Q: The target is Ig-like protein group 2 from Mucilaginibacter yixingensis: MKVKRIYGILFLILMIGAFSCQKADLQSVLQSISFNDQTLNLKVGDTQTLKPVFTPDSFSTLPVVWSTGDESVVTVSQTGIIYATSPGTTWVSVKDKNSATKGKLVIVVTN

The starting antibody Fv, numbered sequentially along each chain, is: VH: EVQLVESGGGLVQPGGSLRLSCAASGFTVSTYYIHWVRQAPGKGLEWVAYILQPIGAPYYADSVKGRFTISADTSKNTAYLQMNSLRAEDTAVYYCARGGNVGGYIRIYAAYWGQGTLVTVSS VL: DIQMTQSPSSLSASVGDRVTITCRASQSISDRLAWYQQKPGKAPKLLIYSASTLESGVPSRFSGSRSGTDFTLTISSLQPEDFATYYCQQYIVSPHTFGQGTKVEIK

Structure prediction before any mutation:
């Protein structure tokens, strides 16, 4: 009974602490990187600076790594500037340098 | 006629620096992909870097990242490879190359090549 | 990094022979593959891009093909000027890796 009460209080404290810790962890941890649209349509020769959405937005200045699925269709700079090189469909990805968290944007290039 | 002429190669000690030039004629460097590719004596080809000048976006092989810098100067119609902290394994003939053009669309693959410049890194 | 495994590393052939060189990518590269020819002391020369498209001015005895991640360069009837080293290169993503090369020698 004493042990059950102590574990019950500890469990309630853990549940309250877990809720507070979960809420604090969500505000102190990068949860997602996304784009407002799922697909970006470009013409050959177009250039654009991509603006990903970080959740929470306090992480918007994190160091990131940009990549593309096909550099022959679209290239992306280290600052998120893309250049549409030739027709095709691929993606551009932005990844937190220090975690697996990443966002993708489908890129469709036409003449 | 498209031509690329590399220069600036030579003998340099480990830890030293060297700047290679790629003088272009018959096209404007600012509108194409420019690559550097190297070949160690008796070895195969190794891609080093490219730049797409319209957005100034450089890309590097991991073996040179942080030590080499690719750039271009439109006013001189010349691309450059700045090589710092050179190592013995950087010894190679260095080629510059221009991307393709098909129907007015630029392409990333290396279509036109210079004749190369030799860099020797030795004590 | 995408590995490009080229085979054979060398071969001997006679003028008029059919020559086949293969290149395997370690992952999908679509058709983003080029073939180059290099003669001793010379710069590489582009032969084929997009896996199967001949570069302007390249003789029609050269052809390229793709099956999944396997790529083939074929010389239908070897000529004296074709004795050289051949390289494949993927250009889908950086680093734009080359195969290790195939030296074609006169028998």
């Amino acid at each position: 009974m004493k042990v059950k009460r102590i574990y019950g209080i500890l469990f309630l404290i853990l549940m309250i602490g877990a809720f507070s810790c979960q809420k604090a962890d969500l505000q102190s941890v990068l949860q997602s990187i996304s784009f407002n649209d799922q697909t970006l349509n470009l013409k050959v020769g177009d250039t654009q600076t991509l603006k990903p959405v970080f959740t929470p937005d306090s992480f918007s200045t994190l160091p990131v790594v940009w990549s593309t699925g096909d550099e022959s269709v679209v290239t992306v700079s280290q600052t998120g500037i893309i250049y549409a090189t030739s027709p095709g469909t691929t993606w551009v990805s932005v990844k937190d340098k220090n975690s697996a968290t990443k966002g993708k944007l489908v890129i469709v290039v036409t003449n | 006629e498209v031509q690329l002429v590399e220069s600036g190669g030579g003998l340099v000690q480990p830890g030293g620096s060297l700047r290679l030039s790629c003088a272009a004629s018959g096209f404007t460097v600012s509108t194409y992909y420019i690559h550097w590719v190297r070949q160690a004596p008796g070895k195969g080809l190794e891609w080093v870097a490219y730049i797409l000048q319209p957005i100034g976006a450089p890309y590097y092989a991991d073996s040179v990242k942080g030590r080499f810098t690719i750039s271009a100067d439109t006013s001189k119609n010349t691309a450059y490879l700045q090589m710092n902290s050179l190592r013995a394994e950087d010894t190679a003939v260095y080629y510059c190359a221009r991307g393709g053009n098909v129907g007015g669309y630029i392409r990333i693959y290396a279509a036109y090549w210079g004749q190369g410049t030799l860099v020797t890194v030795s004590s | 990094d995408i590995q490009m495994t080229q085979s054979p590393s060398s071969l001997s052939a006679s003028v008029g022979d059919r020559v086949t060189i293969t290149c395997r990518a370690s992952q999908s590269i679509s058709d983003r593959l080029a073939w180059y020819q290099q003669k001793p002391g010379k710069a590489p020369k582009l032969l084929i891009y997009s896996a199967s498209t001949l570069e302007s001015g390249v003789p029609s005895r050269f052809s390229g093909s793709r099956s999944g991640t396997d790529f083939t360069l074929t010389i239908s009837s070897l000529q004296p000027e074709d004795f050289a080293t051949y390289y494949c290169q993927q250009y889908i993503v950086s680093p734009h890796t080359f195969g290790q090369g195939t030296k074609v020698e006169i028998k």

A: All structures and outcomes here are computed, with each effect coming from a comparison of predicted interfaces rather than a measurement.

Q: The first trial is VH N101I, in CDR-H3. What does it do?

A: The asparagine has no consistent contact with the target, yet replacing it brings a large predicted loss. The variant cannot be placed on the target reliably. Contacts do not explain this, though asparagine may support a loop shape that the branched isoleucine disfavors.

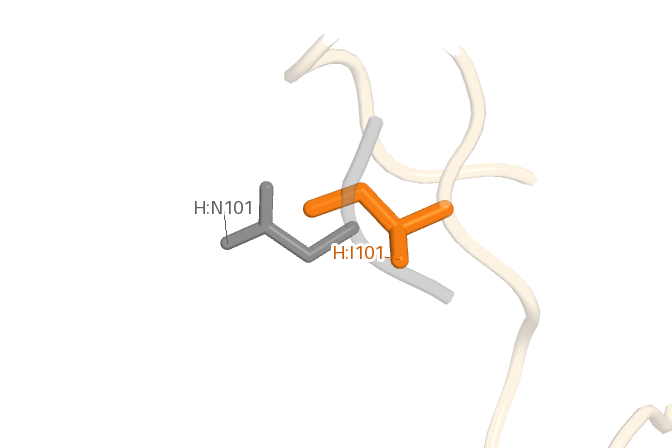
VH N101I, with no target residue near enough to draw; close-ups show the old side chain in gray, the new one in orange and target residues in blue. Dashes in these pictures mark polar contacts in a single prediction; the text counts only contacts that most of the models share.

Q: What about VL H96A, in CDR-L3?

A: The histidine hydrogen-bonds to target E71. With alanine, the design ranks far below the starting Fv, and its binding mode becomes uncertain. A methyl group cannot donate a hydrogen bond, so the glutamate probably loses an important partner.

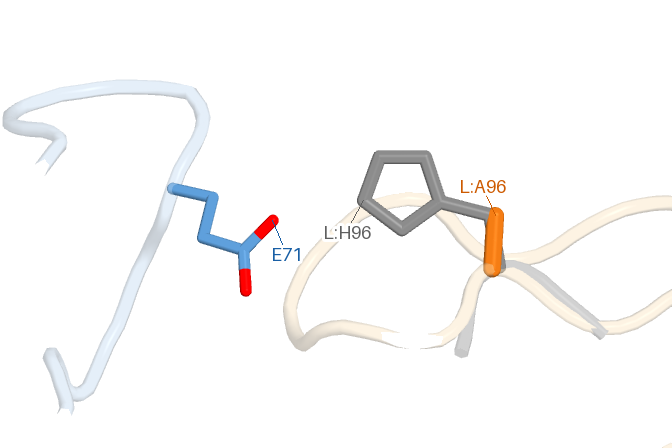
VL H96A overlaid on the earlier pose, with target E71.

Q: How does VL I92L, in the same loop, fare?

A: The isoleucine rests against target D70 and makes a backbone-to-backbone hydrogen bond with target E71. The mutation is a predicted gain and becomes the running best. Leucine keeps both interactions, while new packing appears in CDR-H2: VH L52 meets target T75, and VH I55 meets target T47 and V76. Moving the side chain's branch away from the backbone may let the whole Fv settle more snugly.

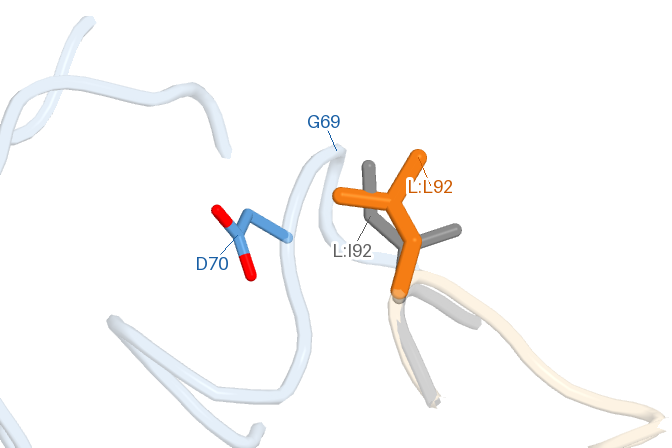
VL I92L beside target G69 and D70.

Q: With VL I92L carried forward, what comes of VH I55F?

A: This CDR-H2 isoleucine nestles among target T47, T75, V76, I81, I82 and Y83. The variant is predicted to bind much worse than the running best. Phenylalanine retains only T47 and Y83. VH Y33 and L52 also lose their respective hydrogen bond and packing with target T75, and VH I106 leaves target Y83. The rigid ring is probably too bulky for this largely hydrophobic patch and props the surfaces apart.

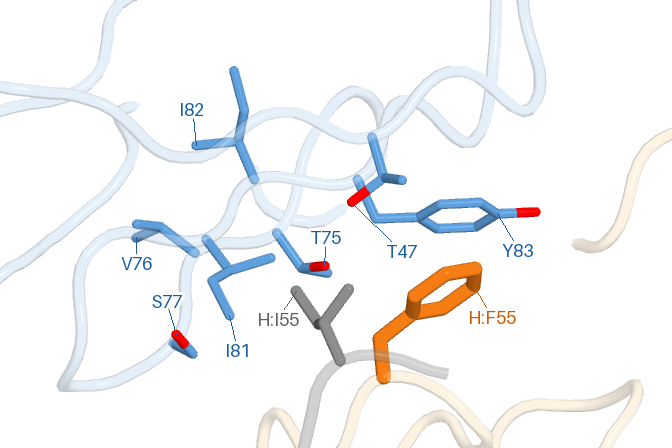
VH I55F with target T47, T75, V76, S77, I81, I82 and Y83.

Q: And VL S94E, back in CDR-L3?

A: The serine hydrogen-bonds to target E71 through both its backbone and its side chain. Glutamate is expected to hurt badly, and no dependable complex emerges. The likely cause is that a small donor gives way to a longer, negative side chain beside another negative charge.

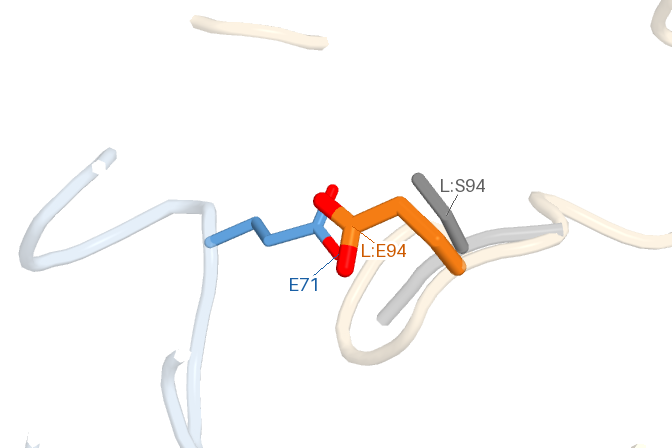
VL S94E superimposed on the earlier pose, with target E71.

Q: What happens with VL L92G?

A: The leucine lies against target D70, with its backbone bonded to that of target E71. Glycine ranks far lower than the running best, and the Fv has no well-defined position on the target. Although glycine could still make the backbone bond, it offers no side-chain packing and may leave the loop too flexible.

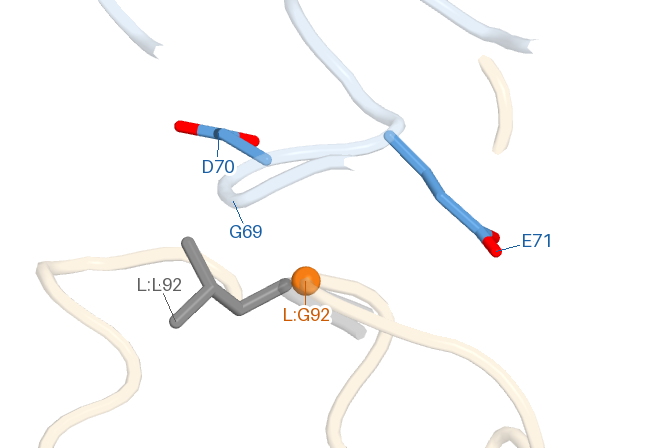
VL L92G near target G69, D70 and E71.

Q: How about VH G56S, in CDR-H2?

A: The glycine only grazes target S77. Serine gives a large predicted loss, with no trustworthy docking arrangement. There may be little room for a side chain here, or the loop may need a backbone conformation that glycine adopts most easily.

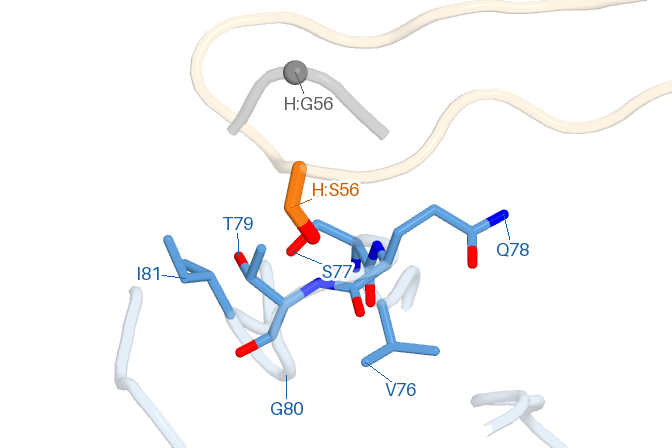
VH G56S laid onto the earlier pose, with target V76, S77, Q78, T79, G80 and I81.

Q: What does VH G56P do at that position?

A: Proline replaces the same lightly touching glycine and ranks lower than the running best, though the drop is smaller than with serine. It packs against target S77 and I81, and VH Y105 gains contacts with target P87 and N111. However, target T75 loses its hydrogen bond to VH Y33 and its packing with VH L52, while VH I55 leaves target V76. The ring seems to find contacts at the cost of displacing its neighbors.

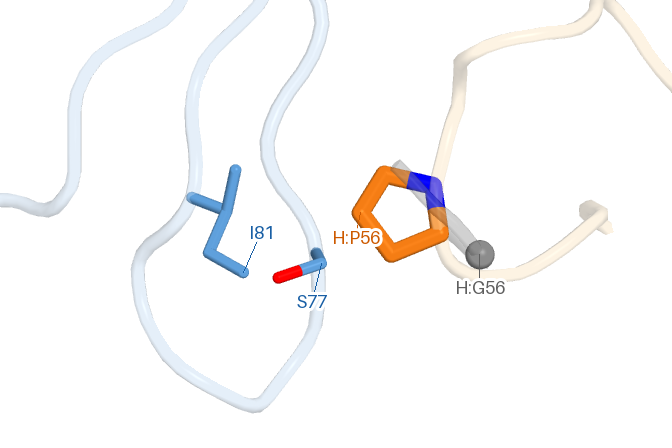
VH G56P next to target S77 and I81.

Q: What is the effect of VH A57T, one residue along?

A: The alanine sits against target S77. With threonine, the design is expected to be a much weaker binder. The S77 contact survives, and VH Y105 and I106 pick up target N111 and T85, respectively. But VH I55 loses target T47 and V76, and VH Y33 loses its bond to target T75. The extra bulk probably nudges CDR-H2 out of its close fit.

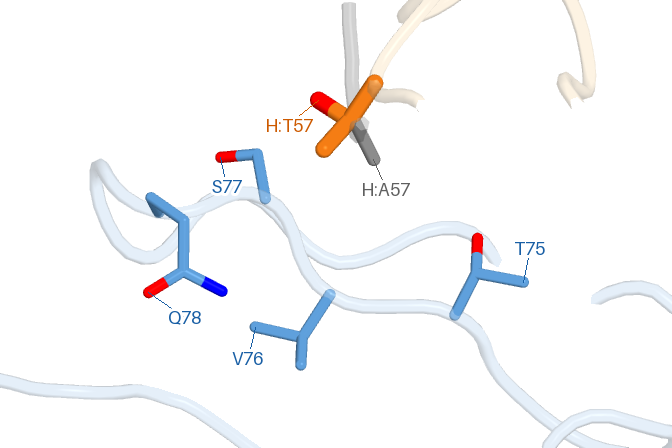
VH A57T with target T75, V76, S77 and Q78.

Q: Where does VL L92N land?

A: Leucine supplies the packing on target D70 and the backbone bond to target E71. The asparagine variant ranks far below the running best. It keeps both interactions and even adds hydrogen bonds to target D70 and the backbone of target G69, while VH I55 loses target T47. The contacts explain little of so large a drop. The new bonds may simply not repay the cost of stripping water from the polar groups.

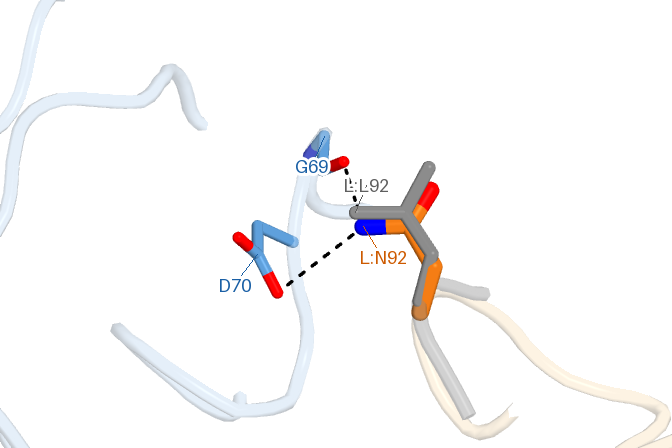
VL L92N beside target G69 and D70.

Q: What follows from VL R32T, in CDR-L1?

A: The arginine packs against target D70, forms a salt bridge with it and hydrogen-bonds to target S72. The mutation is expected to hurt greatly, leaving the Fv's placement unresolved. Threonine is neutral and much shorter, so it presumably can neither balance the charge nor span both residues.

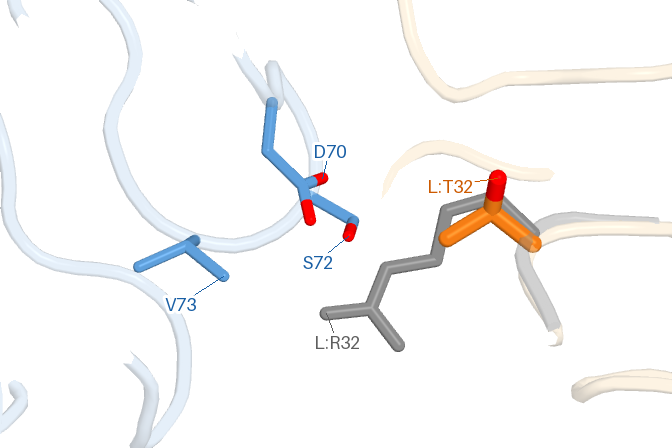
VL R32T overlaid on the earlier pose, with target D70, S72 and V73.

Q: How does VH P54E, in CDR-H2, compare?

A: The proline makes no lasting contact with the target. With glutamate, the design is predicted to bind far worse, and no convincing complex forms. The contacts offer no explanation, although a carboxylate may be poorly suited to the surface near target Y83.

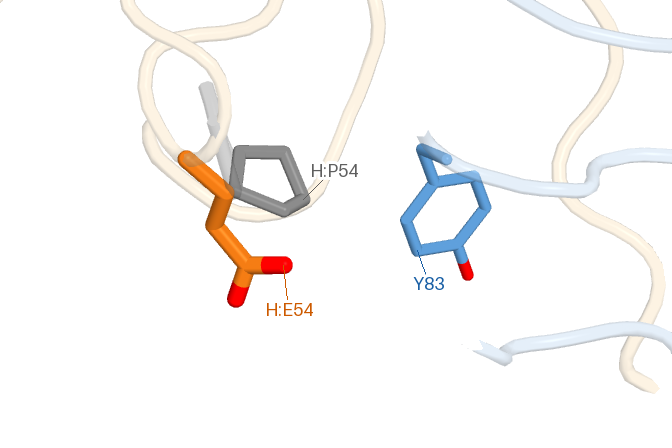
VH P54E superimposed on the earlier pose, with target Y83.

Q: And VH Y33H, in CDR-H1?

A: The tyrosine hydrogen-bonds to target T75 and T85 and also leans on T85. Histidine brings a large predicted loss and holds no steady contact of its own. VH I55 loses target T47 and I82, and VH Y59 stops packing on target E71, while VH Y105 gains target S86, P87 and N111. The shorter side chain probably cannot reach the two threonines, allowing the Fv to shift.

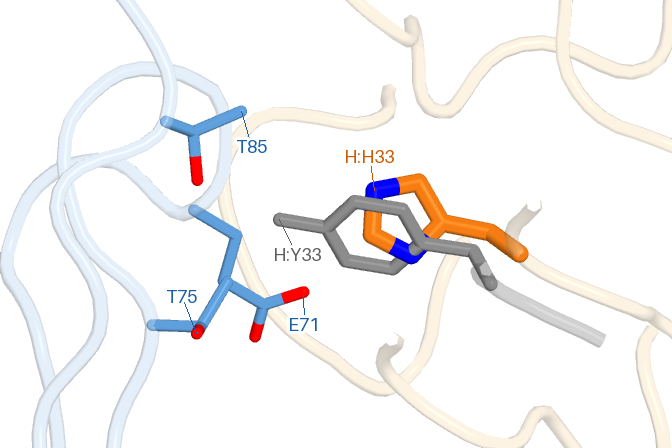
VH Y33H with target E71, T75 and T85.

Q: What does VL H96Y give?

A: It replaces the histidine that hydrogen-bonds to target E71. The design ranks far lower than the running best, with no reliable binding orientation. Tyrosine can donate a hydrogen bond, but its hydroxyl sits farther out. Taken with the alanine result, this suggests the site needs a donor of about histidine's size.

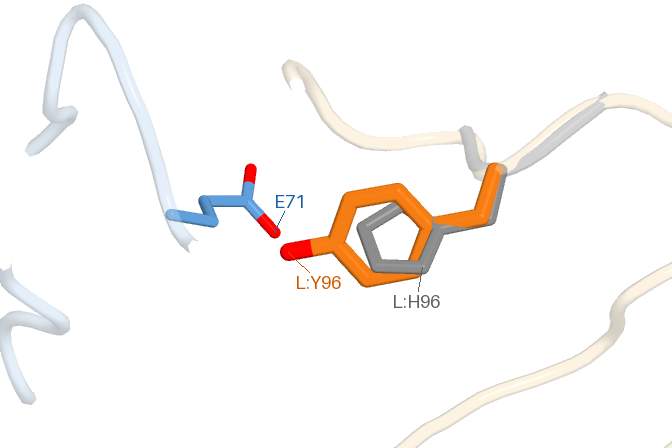
VL H96Y laid onto the earlier pose, with target E71.

Q: What about VH P54K?

A: Here again the proline has no regular partner on the target. Lysine is expected to help, and this variant becomes the running best. The new side chain packs against target Y83, although VH I55 loses target T47 and VH Y59 no longer packs on target E71. Lysine's long hydrocarbon stem may suit the aromatic ring, and the contrast with glutamate suggests that charge also matters.

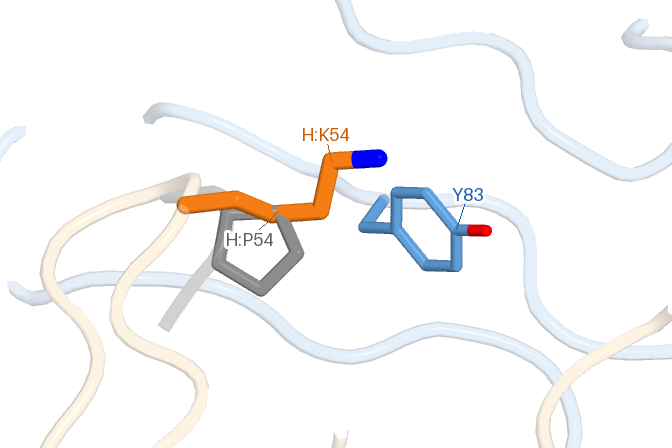
VH P54K beside target Y83.

Q: Which design is best overall?

A: The one carrying VL I92L + VH P54K. It ranks far higher than the starting Fv, and its interface is predicted with confidence. Its sequence is: VH: EVQLVESGGGLVQPGGSLRLSCAASGFTVSTYYIHWVRQAPGKGLEWVAYILQKIGAPYYADSVKGRFTISADTSKNTAYLQMNSLRAEDTAVYYCARGGNVGGYIRIYAAYWGQGTLVTVSS VL: DIQMTQSPSSLSASVGDRVTITCRASQSISDRLAWYQQKPGKAPKLLIYSASTLESGVPSRFSGSRSGTDFTLTISSLQPEDFATYYCQQYLVSPHTFGQGTKVEIK

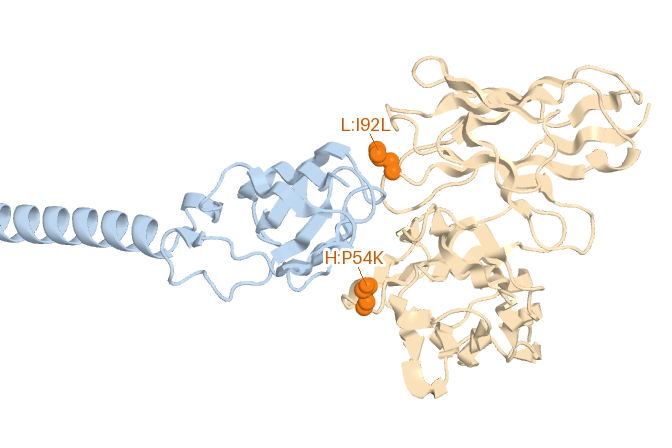
The whole final complex, with the target in pale blue, the binder in pale orange and the side chains changed from the start as orange spheres.

Q: What does this target want from a binder?

A: The predictions favor positive charge and well-placed hydrogen-bond donors around the target's D70, E71 and S72 loop. Arginine at VL 32 pairs with D70 and bonds to S72, while VL S94, VL H96 and VH Y50 converge on E71. At VL 92, leucine leads the residues tried, packing on D70 while its backbone bonds to E71.

On the neighboring strands, they favor a close, mostly nonpolar fit. Isoleucine at VH 55 covers target T75, V76, I81, I82 and Y83, with VH L52, K54 and I106 also surrounding Y83. Tyrosine at VH 33 bridges target T75 and T85, and small residues, VH G56 and A57, suit the space by target S77. VH Y59 and R107 add bonds to the target's backbone, though neither position is tested by mutation.

The predictions disfavor glutamate at VL 94 or VH 54, extra bulk at VH 55 to 57, and shortening the side chains that reach the target's polar groups. Added hydrogen bonds do not guarantee a predicted gain, as VL L92N shows, and even a residue without steady contacts, such as VH N101, can be costly to replace.